# Swapping side chains on a nanobody against 3-hydroxyacyl-ACP dehydratase

The target was a 3-hydroxyacyl-ACP dehydratase from Elusimicrobiaceae, possibly just one domain of the protein.

Target sequence: MSLETALKNCFTGRRENRFLYLIPPGFPAFEGHFPGNPLLPAVCQTGLCADALSRQEGKPLEISAVARAKFMRPVLPGAQVQITLTPRPDGKTLCELADPISGQKFSQIIVQVKERV

The binder was a nanobody (VHH) of 119 residues.

Starting sequence: QVKLQESGGGLVQPGESLTLSCAVSVRLSGDYALGWYRQAPGKQREMVASILSSGGTFYLDSVKGRFTVSRDNTKNTVKLQMNSLKPEDTAIYYCNAFVFEDDEVRNYWGQGTQVTVSS

The predicted pose of the binder on its target:
Amino acid sequence: MSLETALKNCFTGRRENRFLYLIPPGFPAFEGHFPGNPLLPAVCQTGLCADALSRQEGKPLEISAVARAKFMRPVLPGAQVQITLTPRPDGKTLCELADPISGQKFSQIIVQVKERV
Amino acid sequence: QVKLQESGGGLVQPGESLTLSCAVSVRLSGDYALGWYRQAPGKQREMVASILSSGGTFYLDSVKGRFTVSRDNTKNTVKLQMNSLKPEDTAIYYCNAFVFEDDEVRNYWGQGTQVTVSS
Repeated sequence: MSLETALKNCFTGRRENRFLYLIPPGFPAFEGHFPGNPLLPAVCQTGLCADALSRQEGKPLEISAVARAKFMRPVLPGAQVQITLTPRPDGKTLCELADPISGQKFSQIIVQVKERV
Repeated sequence: QVKLQESGGGLVQPGESLTLSCAVSVRLSGDYALGWYRQAPGKQREMVASILSSGGTFYLDSVKGRFTVSRDNTKNTVKLQMNSLKPEDTAIYYCNAFVFEDDEVRNYWGQGTQVTVSS
């Protein structure tokens, strides 16, 4: 199973610009990242942003650039993650990853996307 | 409010099977996840298995191939079939519902059911 497919399978629901994901403890990217201290890699977090944007736009999108990324708190196995998408005046999208219950922020990622061919 | 009631726990020997059931007080609609967590003495609660409203399933690596989560929408229940039980599966097992409720995201928890696998 590709990493992209595994990320898509984490999706649990949407309300407007808020996208919910459940990161299972057996998620493939935890293997080797890091032994004894599993954390969701940054590439997986940008991958979730691409999935959320693809669902919002109704077409397959991929990240063409990460203009800025700030990581405040690790995403651990079993985490519930909400992604909030906010369009920016420059045409990029702000993706905010947070705990949907506590509101504690995992990351803020500004991305540019392109349609996947 | 969503209320969850677990049943089916008990004391078993290694290698035996149990089926846990969780009754959900209301029919969930829209987007949700229903699942099972467990907590052993001195350990943090961990996700064991989850089933999404879409039908997708997740499992803890150590139970994959031994445990199966399923949902019966007719009976408004979620079940956990636990095969080939090991002493390390000993824990209190909790049913969980992770849902949108209006504009809020909520977790609902059952009271838990004890599973003990003798050593």

The site spanned a strand surface including the target's T12, R14, R15, R18, L20, L22 and Q80, plus loops carrying P24, P25, P100 and I101. The nanobody met it with all three CDRs and some framework residues. Numbering runs sequentially along each chain and follows no antibody scheme.

None of these binders was made or tested, so every structure and binding effect here is a prediction. A script chose the swaps, and each mutant was compared with the best design so far, which I'll call the working design.

## L52I

With L52I, predicted engagement with the target faded. The binder's L52, in CDR2, had rested against the target's T12, whereas the isoleucine mutant could not be placed reliably. Isoleucine branches closer to the backbone than leucine and may have fitted less well, though the missing pose leaves that a guess.

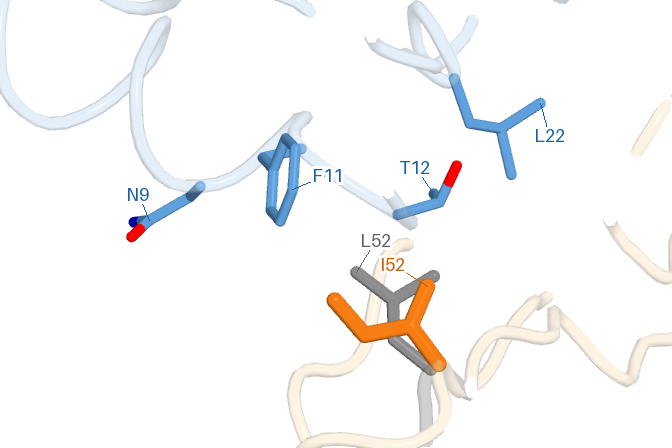
L52I laid onto the earlier design's pose near target N9, F11, T12 and L22, with the old side chain gray, the new one orange and target residues blue. Each close-up shows one of several predicted models, with close polar atoms joined by dashes; the text goes by what most predictions agree on, which may be fewer bonds.

## N107T

The N107T mutant was predicted to bind less strongly. N107, in CDR3, had made a hydrogen bond to the target's Q80, and no dependable pose emerged with threonine. Threonine can form hydrogen bonds too, but its shorter side chain may not have reached the glutamine.

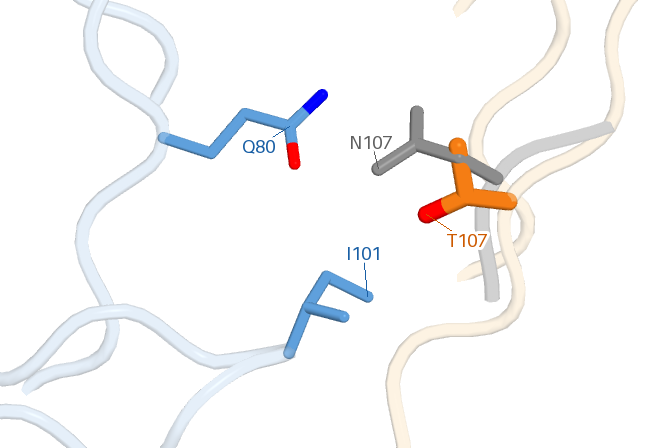
N107T laid onto the earlier design's pose, beside target Q80 and I101.

## V105P

For V105P, predicted binding was enhanced. V105, in CDR3, had lain against the target's L20, P100 and I101. Proline kept L20 and P100 and let go of I101, while the binder's neighboring E104 gained a salt bridge to the target's R18.

Proline restricts the backbone while still offering a nonpolar surface, so it may have held the loop in a useful shape. V105P became the working design.

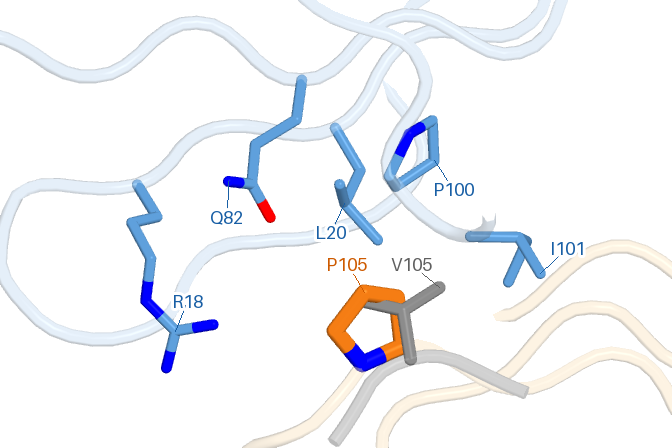
V105P with target R18, L20, Q82, P100 and I101.

## S53I

Putting S53I into CDR2 was predicted to disfavor binding. The serine had no consistent contact with the target, and the mutant's placement was uncertain. The contacts don't explain this loss.

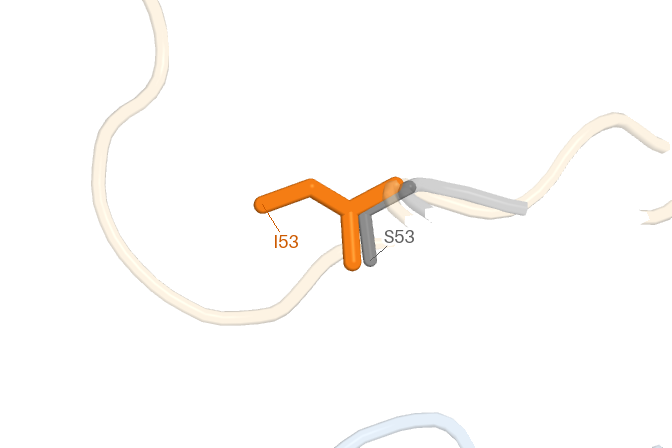
S53I, with no target residue close enough to be drawn.

## F98Y

The F98Y mutant was expected to bind the target far worse. F98, in CDR3, had nestled against the target's L20, Q80 and P100, and tyrosine left the model without a trustworthy complex. The added hydroxyl needs both room and a hydrogen-bond partner, and this largely nonpolar spot may have lacked one or both.

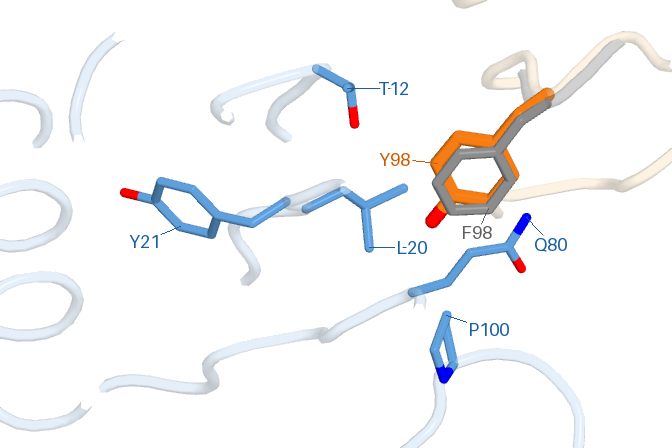
F98Y laid onto the earlier design's pose, among target T12, L20, Y21, Q80 and P100.

## F58Y

With F58Y, modelled engagement fell off sharply. F58, in CDR2, had leaned on the target's L22 and P24, but the mutant settled into no convincing arrangement. Possibly the ring, as it sat in this design, had nowhere suitable to put a hydroxyl.

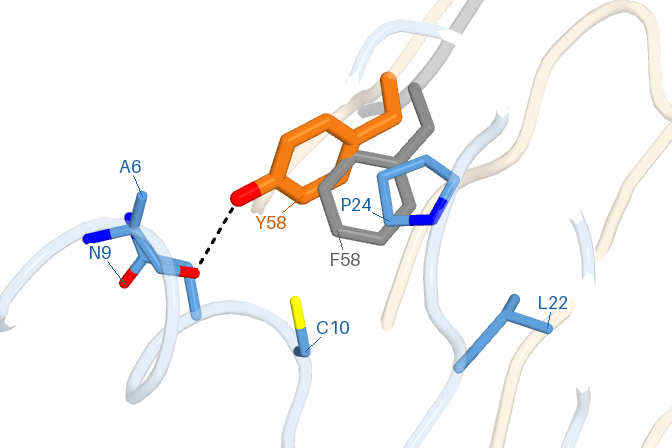
F58Y with target A6, N9, C10, L22 and P24.

## L52M

The L52M mutant was expected to bind less strongly. In the working design, L52 only grazed the target's N9, F11, T12 and L22. Methionine made similarly faint contact with N9, C10, F11 and L22, so the longer, more flexible side chain apparently bought no firmer packing.

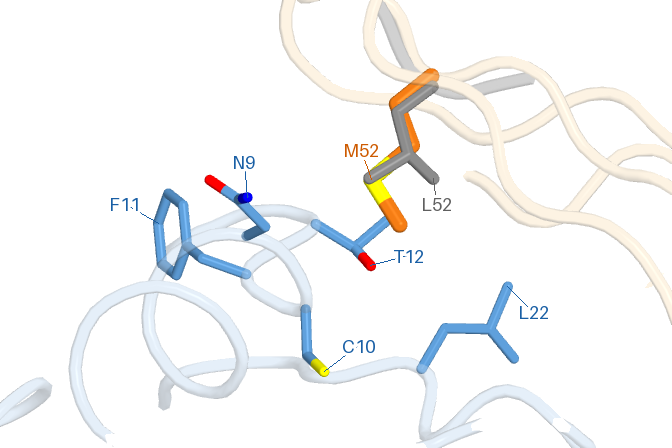
L52M with target N9, C10, F11, T12 and L22.

## F98W

For F98W, predicted binding was greatly diminished. Phenylalanine's packing against the target's L20, Q80 and P100 again gave way to an unresolved pose. Tyrosine and tryptophan are both larger than phenylalanine and both add a polar group, so either crowding or burial of that group could account for the two results.

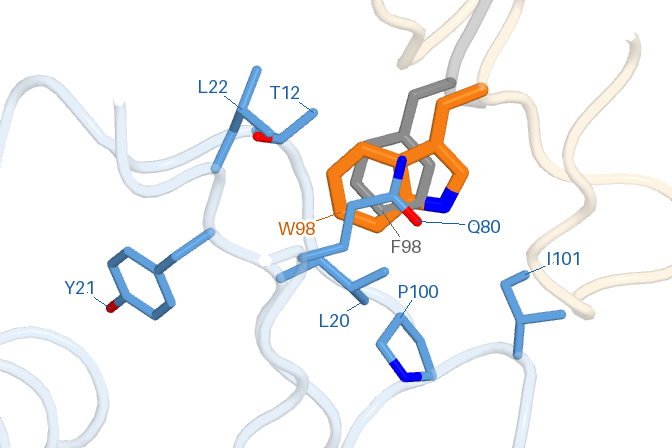
F98W among target T12, L20, Y21, L22, Q80, P100 and I101.

## D31N

D31N, in CDR1, was predicted to work against binding. Aspartate and asparagine both sat against the target's T12 and G13, so the contacts offer no explanation. The swap removed a negative charge near an arginine-rich stretch of the target, which might have mattered.

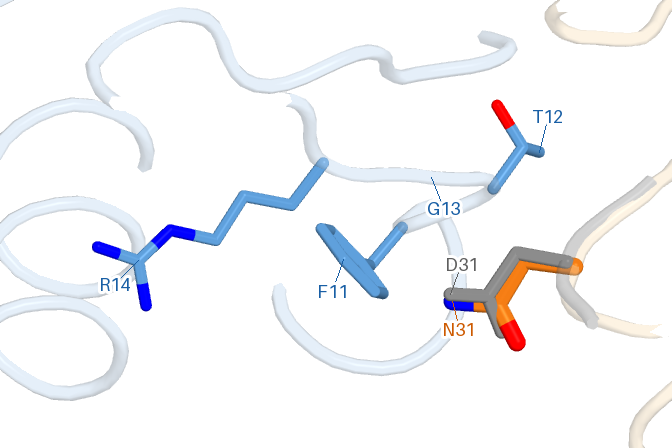
D31N with target F11, T12, G13 and R14.

## V99G

The V99G mutant was expected to bind the target better. V99, in CDR3, had made no lasting target contact, and glycine merely brushed the target's L20. The larger changes were elsewhere: the binder's F100 gained packing on the target's R18, while D31 lost T12, L60 lost P25, and E104 lost its salt bridge to R18.

Removing a branched side chain and freeing the backbone between F98 and F100 may have let the nanobody settle differently. V99G was kept, making the working design V99G/V105P.

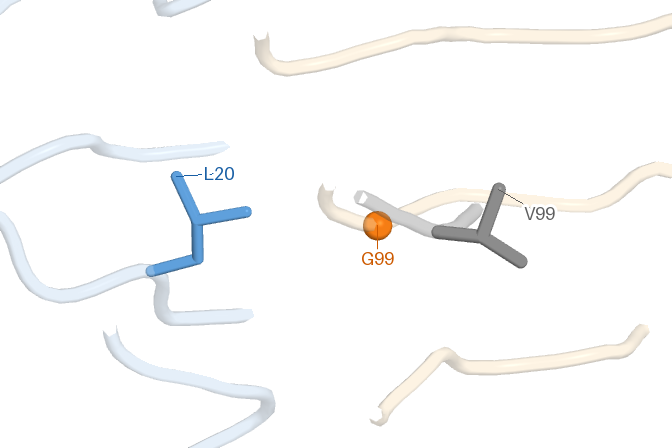
V99G beside target L20.

## F58Y on V99G/V105P

On this background, F58Y strengthened predicted engagement a great deal. F58 had by now shifted to lie against the target's N9, C10 and P24, and tyrosine packed on P24 and F27 instead. Elsewhere in CDR2, L52 gained contact with P24 and S54 with N9.

Aromatic rings pack well against proline and phenylalanine, which plausibly suited this target loop. The same swap had been a large predicted loss earlier, and the two backgrounds differed only by V99G. My reading is that glycine changed the seating enough to accommodate tyrosine. The working design became F58Y/V99G/V105P.

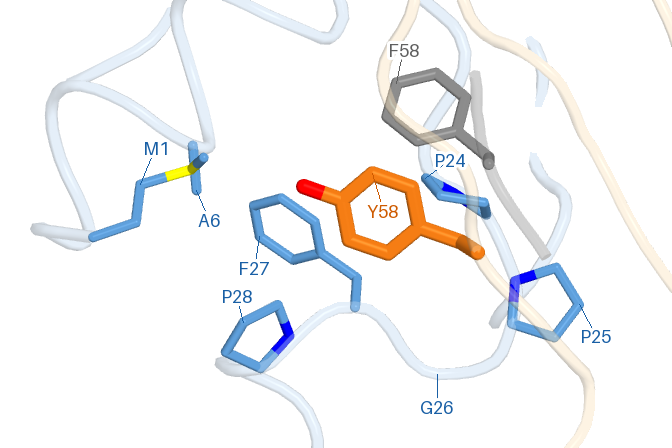
F58Y with target M1, A6, P24, P25, G26, F27 and P28.

## L52M on F58Y/V99G/V105P

Here the L52M mutant was predicted to bind less strongly. L52 now sat firmly against the target's C10, L22 and P24. Methionine kept L22 and P24 but traded C10 for N9. As it fell behind on both backgrounds, its extra reach and flexibility seem to have suited the position less than leucine's compact shape.

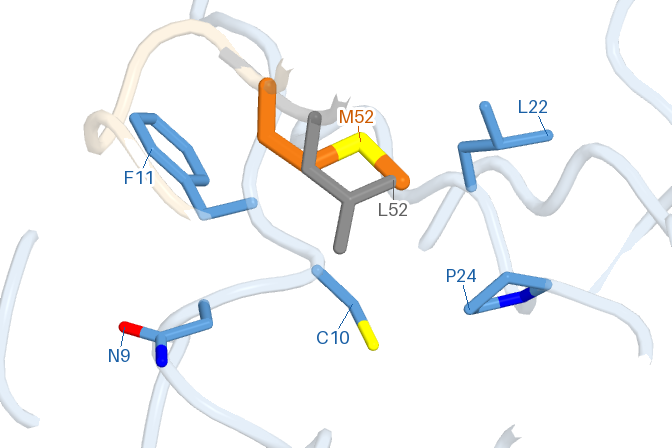
L52M with target N9, C10, F11, L22 and P24.

## S53I on F58Y/V99G/V105P

For S53I, predicted binding was about preserved. Serine skimmed the target's F11 and T12, and isoleucine made fuller contact with T12. That contact brought no clear benefit, although the earlier penalty for this swap had gone. Serine stayed.

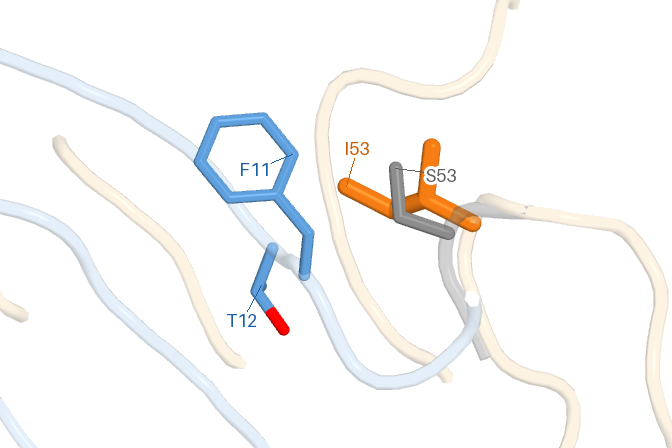
S53I with target F11 and T12.

## E104S

E104S, in CDR3, had a roughly neutral influence on predicted binding. Neither glutamate nor serine held a regular target contact, though the binder's D102 gained a backbone hydrogen bond to the target's R15. With the R18 salt bridge already gone since V99G, the glutamate presumably had little to lose. The swap was not carried forward.

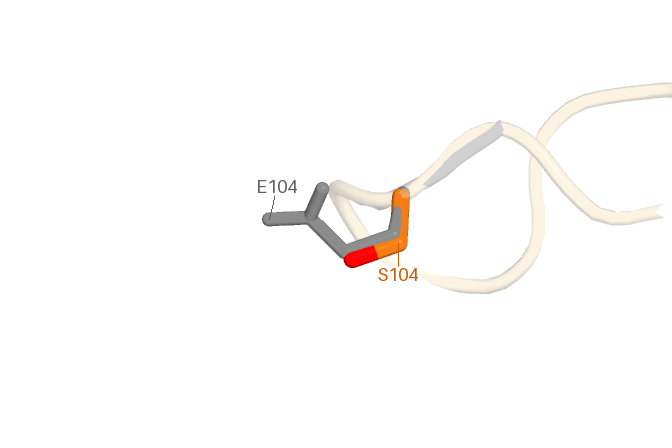
E104S, with no target residue near enough to be drawn.

## L52F

The L52F mutant was expected to bind the target worse. Phenylalanine kept leucine's contacts with the target's C10, L22 and P24 and added N9. The binder's A33 gained packing on T12, but S54 lost its packing on N9.

The ring may have displaced S54 there. Taken with isoleucine and methionine, this suggests that position 52 needed a particular shape as well as hydrophobicity.

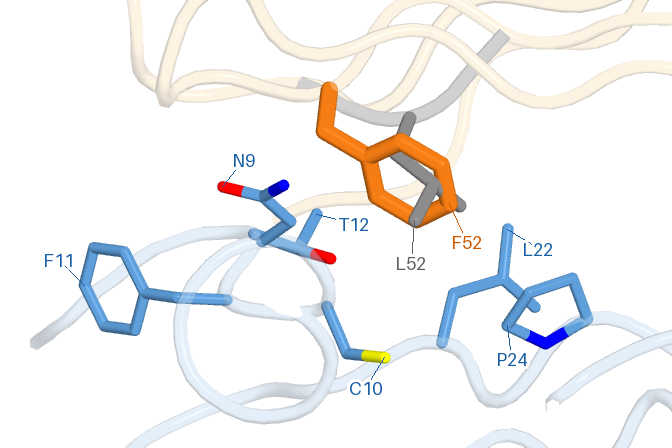
L52F with target N9, C10, F11, T12, L22 and P24.

## G56A

With G56A, computed engagement held about steady. G56, in CDR2, had no persistent contact, and the new methyl group just reached the target's N9. So light a touch at the rim probably added little, and the working design kept glycine.

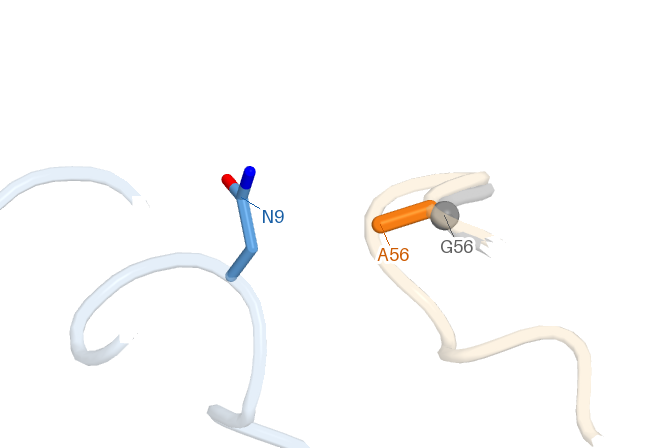
G56A beside target N9.

## F100M

The F100M mutant was predicted to bind less strongly. The binder's F100, in CDR3, had covered the target's G13, R14, R15, R18 and L20. Methionine kept all but R18, while the binder's F98 picked up L22 and D103 picked up packing on R15.

Those gains did not make up the difference. A flat ring can lie over a glycine and along arginine side chains, which a narrow, flexible methionine may have done less well.

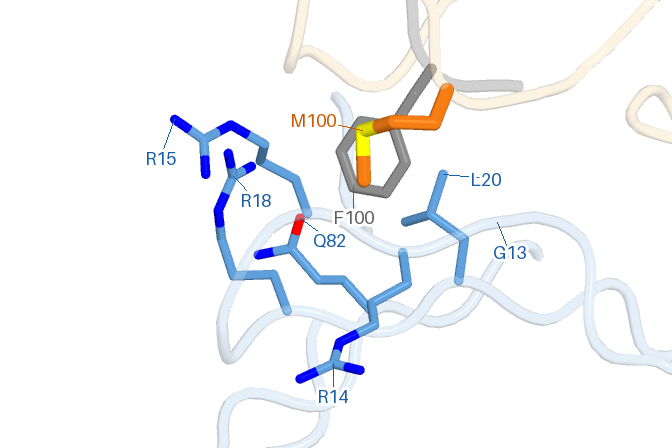
F100M with target G13, R14, R15, R18, L20 and Q82.

## Y58L

For Y58L, predicted binding was greatly diminished. Y58 had packed on the target's P24 and F27, while leucine touched L22 and P24 and no longer reached F27. The binder's L52 also lost its packing on C10, L22 and P24. This suggests that, on this background, tyrosine both gripped the target loop and supported the seating of the rest of CDR2.

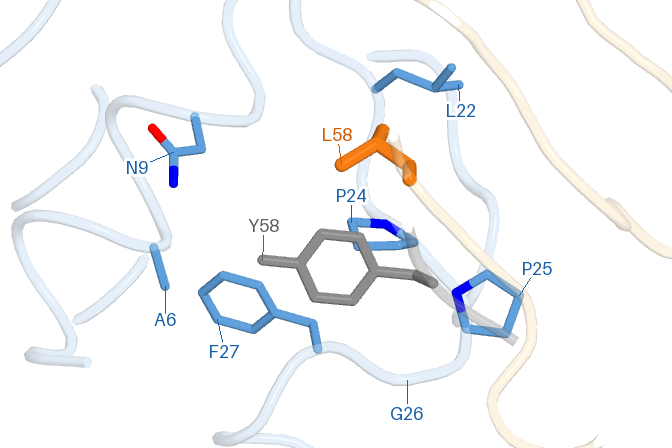
Y58L with target A6, N9, L22, P24, P25, G26 and F27.

## The resulting design

The best design overall was F58Y/V99G/V105P. It was predicted to bind far better than the starting nanobody, and its interface was modelled with confidence.

Final sequence: QVKLQESGGGLVQPGESLTLSCAVSVRLSGDYALGWYRQAPGKQREMVASILSSGGTYYLDSVKGRFTVSRDNTKNTVKLQMNSLKPEDTAIYYCNAFGFEDDEPRNYWGQGTQVTVSS

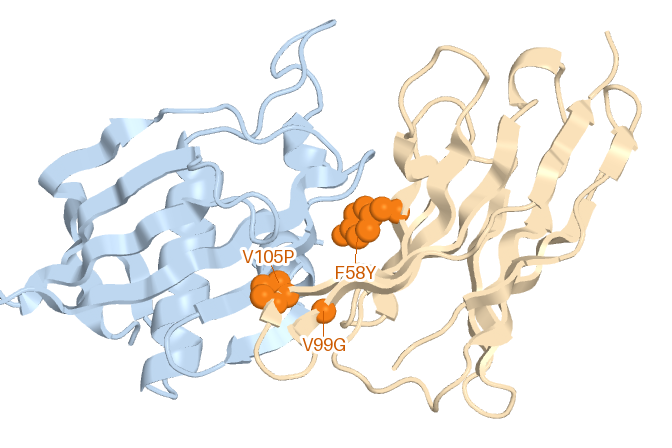
The whole final complex, with the target pale blue, the binder pale orange and the side chains that differ from the start as orange spheres.

## What this target wants from a binder

Around the target's L20, the predictions favored a nonpolar CDR3 core. That meant phenylalanine at binder position 98 against T12, L20, Q80 and P100, phenylalanine at 100 across G13, R14, R15, R18 and L20, and proline at 105 against L20 and P100. Glycine was preferred to valine at 99, probably for the freedom it gave the loop.

Polar contacts flanked that core. The binder's N107 hydrogen-bonded to the target's Q80, and D103 made a salt bridge to R15 and a backbone hydrogen bond to R18, though D103 was never swapped.

On the CDR2 side, the predictions favored leucine at 52 against the target's C10, L22 and P24, and tyrosine at 58 against P24 and F27, the latter only once G99 was present. The binder's A33 and M47 also covered L22, M47 reached P25, and S54 hydrogen-bonded to the backbone of N9, but none of these was varied.

The predictions argued against tyrosine or tryptophan at 98, methionine at 100, threonine at 107, asparagine at 31, leucine at 58, and isoleucine, methionine or phenylalanine at 52. Positions 53, 56 and 104 tolerated the swaps tried on the final background without clear gain. Each preference belongs to the design it was seen in, so a rejected swap can be worth revisiting after the binder's seating shifts.